# Mutational analysis of a nanobody against a Nitratifractor LprI domain protein

The target is the lysozyme inhibitor LprI N-terminal domain-containing protein from Nitratifractor.

Target sequence, possibly a single domain: MKIFPRFIAGVFLSTALWAMPSDYCPQPPWCSTDWSLLSPGERTVCSDEILSIEDNLLSSIYRHLQFYPSIDVDALRLEEKAWLRRRNRIADRDELMLFYLERIRVLAERLARARRMR

Starting nanobody, numbered sequentially along the chain: QVQLQESGGGLVQPGGSLRLSCAASGRIKNIYSMSWFRQAPGKEREFVAVALVFGNLTFYADSVQGRFTVSRDDAKNTVYLQMNSLKPEDTAVYYCAILERLSPRRFKLYWGQGTQVTVSS

Folding the sequences together gives this model.
Amino acid sequence: MKIFPRFIAGVFLSTALWAMPSDYCPQPPWCSTDWSLLSPGERTVCSDEILSIEDNLLSSIYRHLQFYPSIDVDALRLEEKAWLRRRNRIADRDELMLFYLERIRVLAERLARARRMR
Amino acid sequence: QVQLQESGGGLVQPGGSLRLSCAASGRIKNIYSMSWFRQAPGKEREFVAVALVFGNLTFYADSVQGRFTVSRDDAKNTVYLQMNSLKPEDTAVYYCAILERLSPRRFKLYWGQGTQVTVSS
């Protein structure tokens, strides 16, 4: 366990060595982009270990939904784009946490329903 | 204070199986999810599997779908990863993570110490 998390790197500018970040931080793949190109919401996700895990979870649910015949994939994709636009504007960690949790709940319930249908 | 410890890793031949366990050193009350991640040498850590407590739902990375199964023992607050049809590409340190929900929007994240899985002939 160690190696700096990317969102902590700037916190230790003046010490002899910056603190070793967690090797376990599972940032979404797009967090490797130059952060000046990221929206406020994206920076918040990349800076928070729990939001990063929830983004991975949400992405997994979204991908699994697309394999069910009862799911209109084009409509789901448009929904996801709209959700992401709103997500990108939310910089507050606590607000963003609730935004992710509600989306995970909604998509997980849709997945459970899709699995019960033919 | 509470620490997670993975066990069950080791050396196995391609096509073999392993069962990983993740045990907590103390009580975690309101578990939201239990997850597995892995990190191969020179690579970034990647998601493997998650068990959501509500709805009893499980999800897997595409690379392990159909070969790995995550399960829970609620009485022991233990999560398992059954890994079948192992491939050299599955070689990594495997980590469990437990996300505890403290309030409607506050969570606490617990990480395990990791267990090495090596798939080699």

Nothing here is measured: all structures and effects on binding are computed predictions.

## Round 1: Arg105Tyr and Leu109Met

Together, Arg105Tyr and Leu109Met in CDR3 make predicted binding much weaker than that of the starting design, which remains the current lead. Binder Arg105 originally rests on target Leu98, and binder Leu109 lies against target Glu49, Ile50 and Ile53. The mutant cannot be placed reliably on the target, so its contacts are unknown.

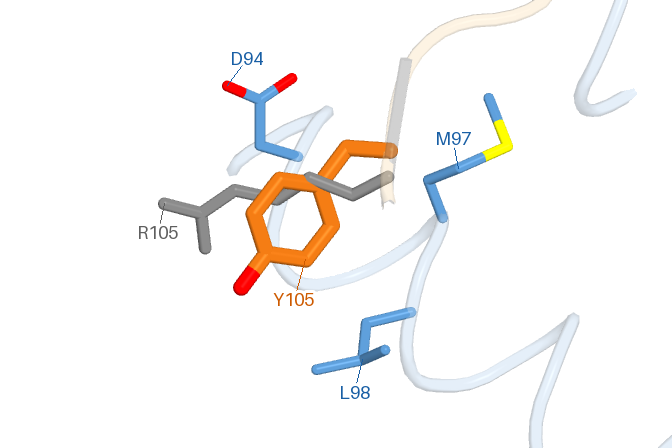
Arg105Tyr near target Asp94, Met97 and Leu98, with the old side chain gray, the new one orange and target residues blue. In every panel, a dashed line is a polar contact in that particular model; the text goes by what most predictions agree on, which may be fewer bonds.

## Round 2: Leu57Val and Arg101Asn

Leu57Val in CDR2 with Arg101Asn in CDR3 is predicted to diminish binding sharply. In the current lead, binder Leu57 contacts target Ala108, while binder Arg101 only grazes target Leu101. Both replacements are shorter and may lose reach, but there is no dependable model of the mutant complex to confirm this.

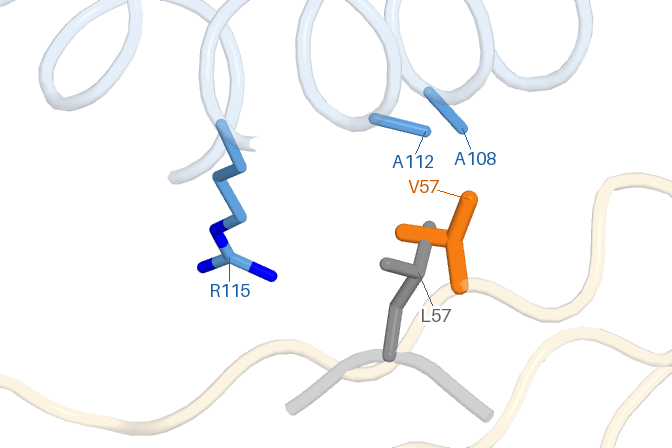
Binder Leu57Val beside target Ala108, Ala112 and Arg115.

## Round 3: Tyr32Ser and Pro104Ile

With Tyr32Ser in CDR1 and Pro104Ile in CDR3, predicted binding is far weaker. Binder Tyr32 normally covers target Leu101, and Pro104 brushes target Leu98 and Leu101. The new binding geometry is uncertain. Serine gives up an aromatic surface and removing proline may loosen the loop, so either could contribute.

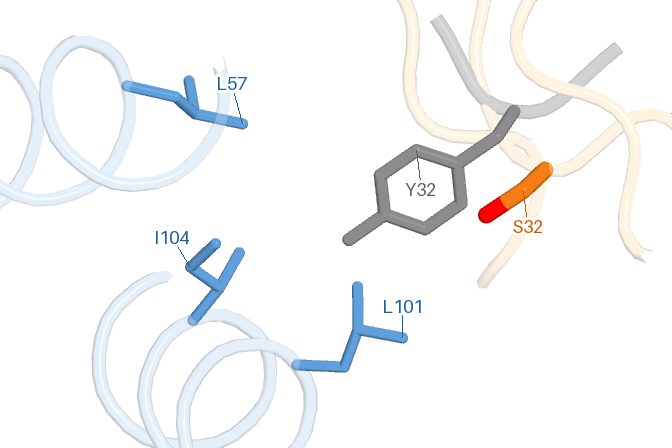
Tyr32Ser with target Leu57, Leu101 and Ile104.

## Round 4: Leu57Lys, Leu99Met and Leu109Trp

Combining Leu57Lys in CDR2 with Leu99Met and Leu109Trp in CDR3 greatly weakens predicted binding. In the current lead, binder Leu57 meets target Ala108, and the other two leucines share target Ile50. A charge or a bulky ring may fit these nonpolar spots poorly, although no reliable complex emerges to show it.

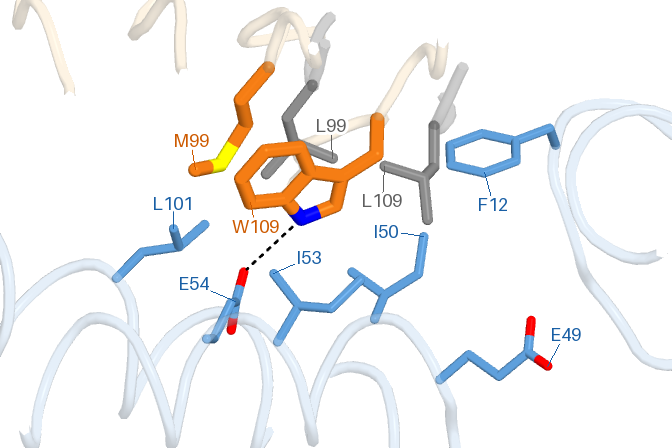
Leu109Trp and Leu99Met with target residues including Glu49, Ile50, Ile53 and Glu54.

## Round 5: Tyr32Phe and Leu109Ile

Predicted binding is much weaker with Tyr32Phe and Leu109Ile. The first removes a hydroxyl from the ring on target Leu101, and the second moves a side-chain branch beside target Glu49, Ile50 and Ile53. The mutant has no trustworthy placement, which suggests that preserving hydrophobic character is not enough at one or both sites.

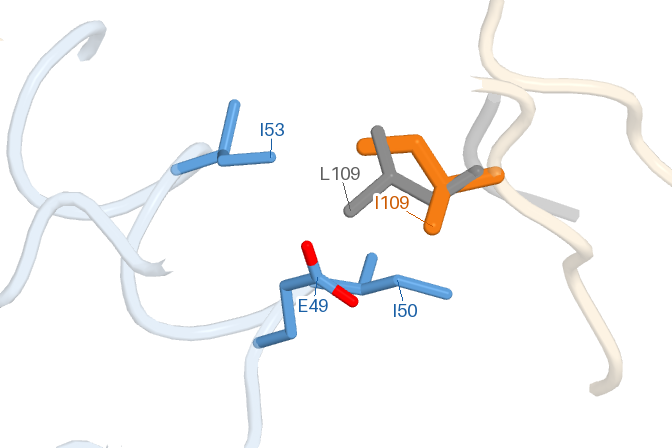
Leu109Ile next to target Glu49, Ile50 and Ile53.

## Round 6: Phe54Thr, Asn56Asp and Leu57Val

The CDR2 mutations Phe54Thr, Asn56Asp and Leu57Val are predicted to diminish binding. Binder Phe54 lies against target Arg105 and Ala108, and binder Leu57 also meets Ala108, whereas their smaller replacements hold no steady contact. Binder position 56 has none before or after. Framework Trp111 also loses target Pro26, so reduced packing is a plausible cause.

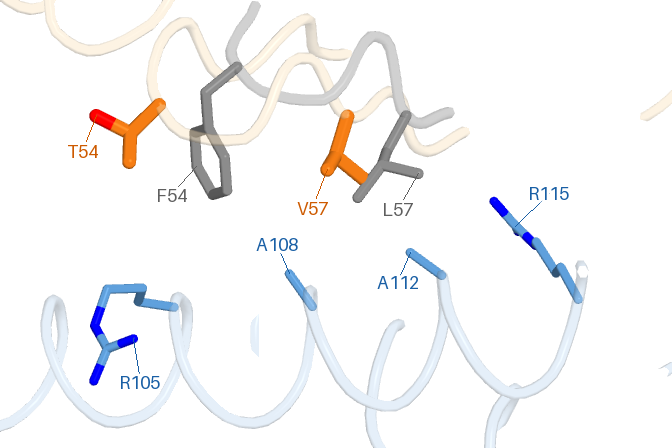
Binder Leu57Val and Phe54Thr near target Arg105, Ala108, Ala112 and Arg115.

## Round 7: Leu99Phe

Leu99Phe alone makes predicted binding far weaker. This CDR3 leucine sits against target Ile50, and with phenylalanine the bound arrangement is unresolved. Both side chains are hydrophobic, so the size or shape of the ring is the likelier problem.

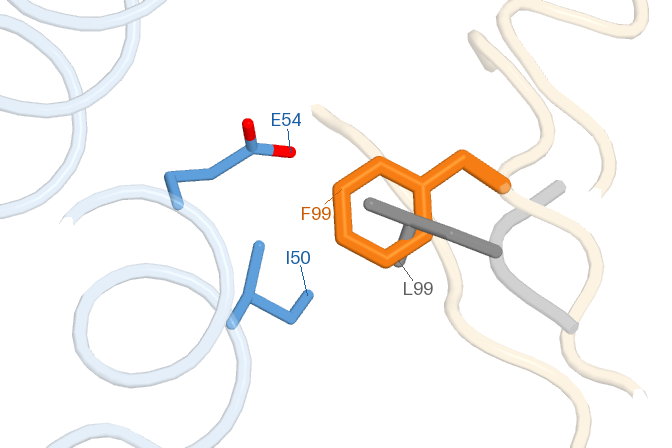
Leu99Phe beside target Ile50 and Glu54.

## Round 8: Phe59Tyr

Phe59Tyr in CDR2 is predicted to diminish binding greatly. The phenylalanine nestles among target Leu57, Ile61, His64 and Leu111. An added hydroxyl may be costly to bury on this largely nonpolar surface, but the tyrosine's contacts cannot be assigned with confidence.

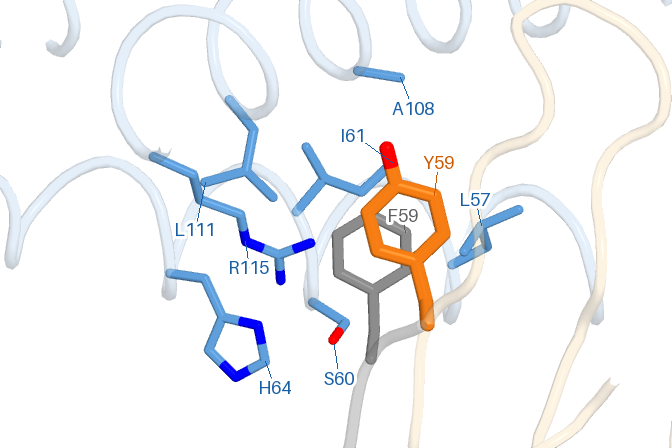
Phe59Tyr among target residues including Leu57, Ser60, Ile61, His64 and Leu111.

## Round 9: Arg105Tyr

On its own, binder Arg105Tyr leaves predicted binding essentially unchanged and is not kept. Tyrosine retains the contact with target Leu98 and adds one with target Asp94, to no evident benefit. This tolerance suggests that the loss in round 1 comes from Leu109Met or from the pairing.

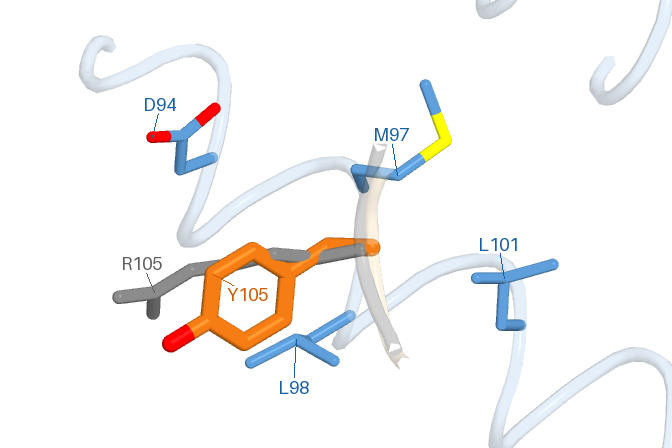
Binder Arg105Tyr with target Asp94, Met97, Leu98 and Leu101.

## Round 10: Tyr32Phe, Pro104Arg and Leu109Ile

Tyr32Phe, Pro104Arg and Leu109Ile together give much weaker predicted binding. This repeats the pair from round 5 and adds a charge where proline lightly touches target Leu98 and Leu101. The complex is again uncertain. Arginine does not rescue the pair, and its own effect cannot be separated.

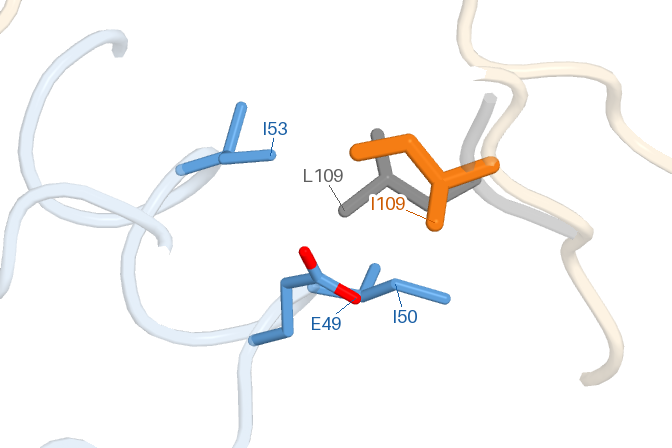
Leu109Ile with target Glu49, Ile50 and Ile53.

## Round 11: Leu99Asn and Arg101Lys

The CDR3 pair Leu99Asn and Arg101Lys is predicted to diminish binding severely. Lysine preserves the charge near target Leu101, while asparagine replaces the hydrophobic partner of target Ile50 with a polar amide. The latter seems more disruptive chemically, though no reliable structure supports that inference.

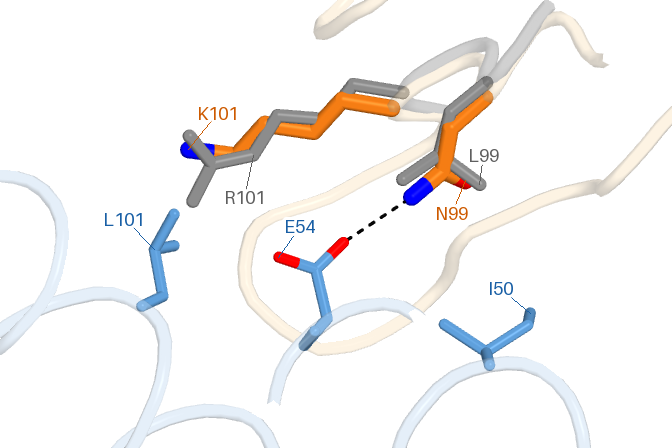
Leu99Asn and Arg101Lys near target Ile50, Glu54 and Leu101.

## Round 12: Leu99Ile, Arg105Asp and Leu109Arg

Predicted binding is far weaker when CDR3 carries Leu99Ile, Arg105Asp and Leu109Arg. These alter both leucines on target Ile50 and put an acid at the position facing target Leu98. Arginine could in principle pair with target Glu49, but no credible bound arrangement is found. The starting design is still the current lead.

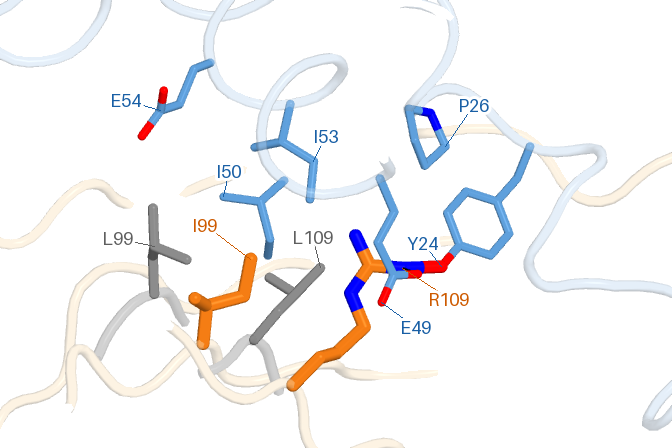
Leu109Arg and Leu99Ile with target residues including Glu49, Ile50, Ile53 and Glu54.

## Round 13: Val50Ala

Val50Ala in CDR2 makes predicted binding much stronger, and the mutant becomes the current lead. Valine and alanine both only skim target Leu57. The new contacts arise elsewhere: framework Phe47 meets target Ser60, and binder Leu57 reaches target Ala112. The smaller side chain may let the surrounding surface settle closer to the target helices.

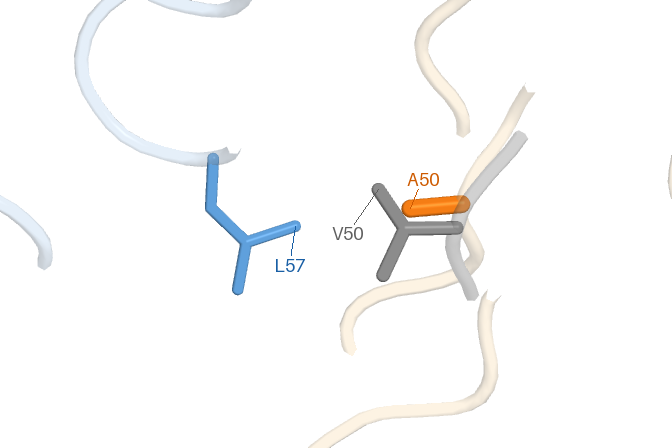
Val50Ala beside target Leu57.

## Round 14: Ser33Thr and Phe59Asn

Adding Ser33Thr in CDR1 and Phe59Asn in CDR2 is predicted to diminish binding sharply, and neither is kept. Binder position 33 remains in marginal contact with target Leu57. Asn59 stays against target Ser60 and Ile61 and hydrogen-bonds to Ser60 and His64, but lacks the ring's packing against His64. Binder Phe47 and Phe54 also lose target Ser60 and Glu109, respectively. The new hydrogen bonds, and a contact between binder Trp111 and target Ile53, apparently fail to compensate.

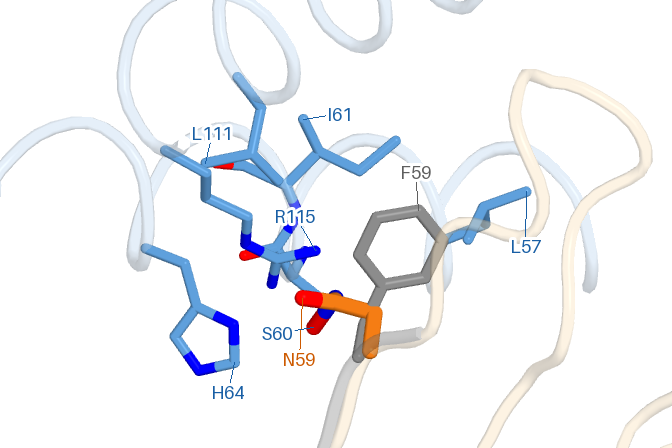
Phe59Asn among target residues including Leu57, Ser60, Ile61 and His64.

## Round 15: Gly55Val, Leu57Val and Pro104Val

Predicted binding is stronger with Gly55Val and Leu57Val in CDR2 and Pro104Val in CDR3, and all three are carried forward. Val55 lightly touches target Ala108 and Glu109, where glycine has no steady contact. Val57 keeps target Ala112 but gives up Ala108, and Val104 is as peripheral as proline.

Elsewhere, binder Phe47 gains target Leu57 and binder Arg105 gains target Met97, while binder Phe54 loses target Ala108 and Glu109. The benefit may reflect redistributed packing and cannot be assigned to any one valine.

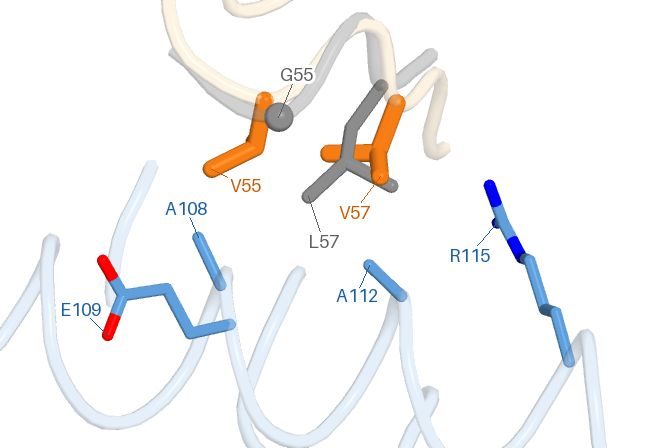
Binder Leu57Val and Gly55Val near target Ala108, Glu109, Ala112 and Arg115.

## Round 16: Tyr32Trp and Phe107Leu

Tyr32Trp in CDR1 with Phe107Leu in CDR3 is predicted to boost binding, and both join the current lead. Trp32 keeps target Leu101, extends to Ile104 and hydrogen-bonds to Glu54. Leu107 retains target Ile50 and Leu101 and trades Met97 for Glu54. Binder Leu52, Val55 and Leu109 pick up target Ile104, Glu109 and Ile50, respectively, while binder Arg105 loses Met97.

An indole offers both a broad nonpolar face and a hydrogen-bond donor, which suits a hydrophobic patch edged by an acid. The smaller leucine may make room for it, but the gain belongs to the pair.

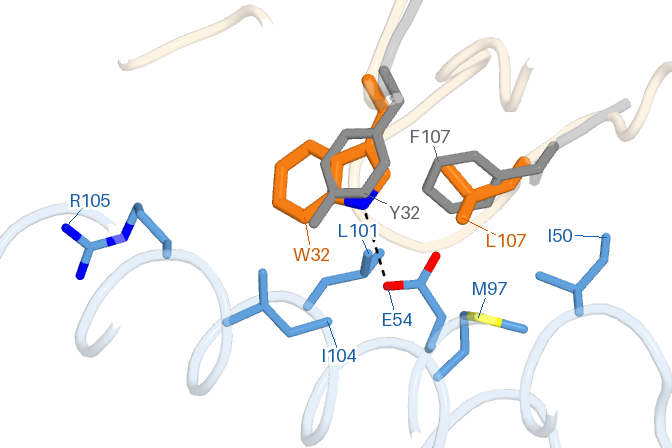
Phe107Leu and Tyr32Trp with target residues including Ile50, Glu54, Met97, Leu101 and Ile104.

## Round 17: Leu52Ile, Phe59Ser and Leu109Gly

Leu52Ile and Phe59Ser in CDR2, with Leu109Gly in CDR3, leave predicted binding far weaker and are discarded. Binder position 52 shifts from target Ile104 to target Leu57, Ile61 and Ala108. Ser59 offers only a hydrogen bond to target Ser60 in place of the ring's broad contact, and Gly109 scarcely reaches target Ile50, where leucine also covers Glu49 and Ile53. These losses probably outweigh the extra contacts made by binder Ile52, Leu99 and Leu107.

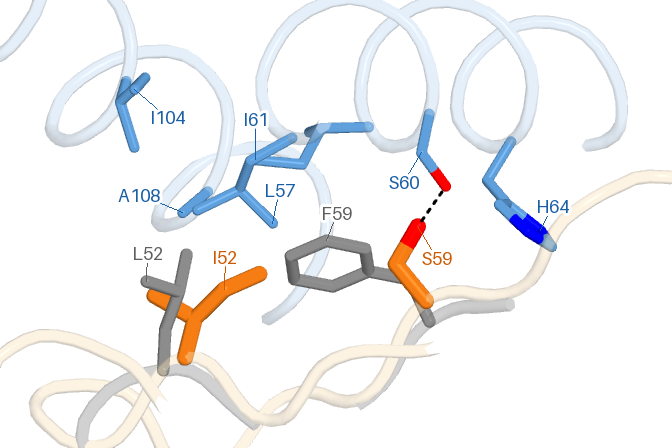
Phe59Ser and Leu52Ile near target Leu57, Ser60, Ile61, His64, Ile104 and Ala108.

## Round 18: Val57Met, Phe59Tyr and Leu99Ile

Val57Met, Phe59Tyr and Leu99Ile are together predicted to diminish binding greatly, so the current lead stands. Met57 adds target Ala108 and Leu111 to the existing Ala112 contact. Tyr59 keeps the ring's partners, adds Leu111 and hydrogen-bonds to target Ser60 and His64. However, Ile99 has only a glancing contact with target Ile50, and binder Phe47 loses target Asn56, Leu57 and Ser60. Local gains around CDR2 may come at the expense of the fit elsewhere.

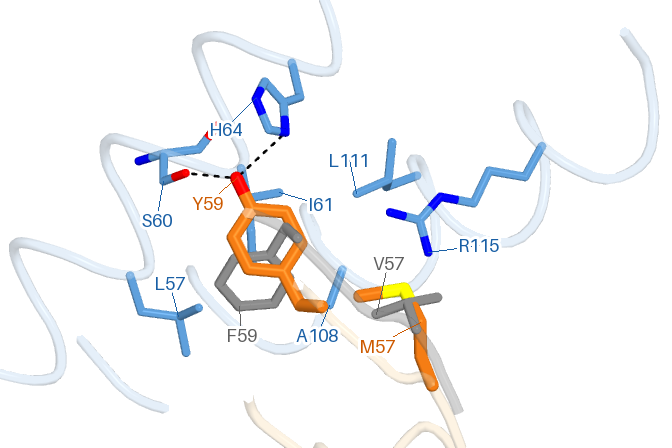
Phe59Tyr and Val57Met with target residues including Ser60, His64, Ala108 and Leu111.

## Round 19: Phe59Tyr

With Phe59Tyr alone, predicted binding is much weaker than for the current lead, and phenylalanine is retained. Tyrosine still lies on target Leu57, Ser60 and Ile61 but no longer on His64. In the binder framework, Arg45 loses its packing against target Tyr24, Phe47 loses target Asn56, and Tyr60 loses its backbone hydrogen bond to target Ser60. The outcome matches round 8 and suggests that the hydroxyl disturbs how the nanobody sits.

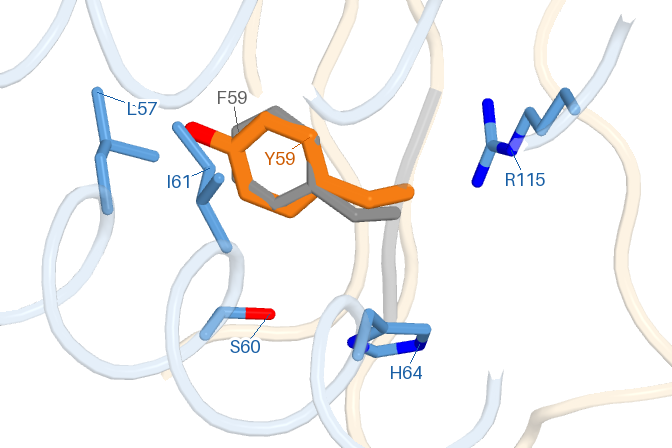
Phe59Tyr beside target Leu57, Ser60, Ile61, His64 and Arg115.

## Best design and target preferences

The best design comes from round 16 and carries Tyr32Trp, Val50Ala, Gly55Val, Leu57Val, Pro104Val and Phe107Leu. Its predicted binding is much stronger than that of the starting nanobody, and its interface is modelled with confidence.

Final sequence: QVQLQESGGGLVQPGGSLRLSCAASGRIKNIWSMSWFRQAPGKEREFVAAALVFVNVTFYADSVQGRFTVSRDDAKNTVYLQMNSLKPEDTAVYYCAILERLSVRRLKLYWGQGTQVTVSS

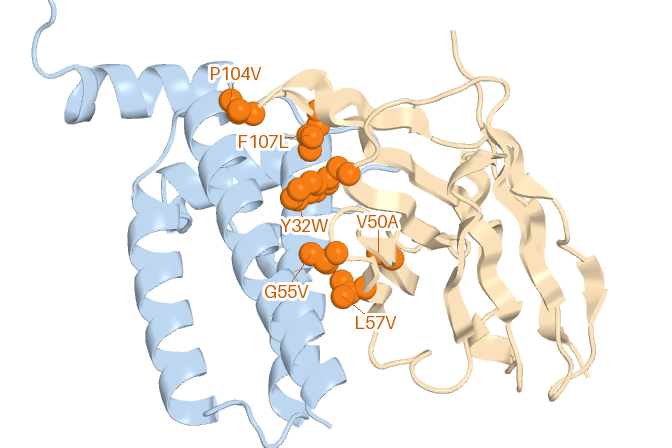
The whole final complex, with the target pale blue, the binder pale orange and side chains that differ from the start as orange spheres.

The predictions favor closely fitted hydrophobic side chains across the target's helices. Binder position 59 does best with phenylalanine against target Leu57, Ser60, Ile61 and His64. Leucines at binder positions 99 and 109 suit the area around target Ile50. Every variant that replaces either has much weaker predicted binding, although position 109 is never mutated alone. Binder Trp32 and Leu107 are favored as a pair over target Leu101 and Glu54.

Small size is favored at binder position 50, where alanine gives the only gain traced to a single mutation. Valines at 55, 57 and 104 are favored as a group, and position 105 accepts arginine or tyrosine in the starting design. The framework also carries much of the modelled interface: Phe37 and Trp111 cover target Pro26 and Ile53, Phe47 lies on target Asn56, Leu57 and Ser60, and Asp62 forms a salt bridge with target Arg63.

The predictions argue against tyrosine at binder position 59 and phenylalanine at 99. Less directly, they disfavor small polar residues at 32, 54 and 59, and a change of shape or charge at 109. Extra hydrogen bonds appear to be a poor trade when they cost existing nonpolar packing.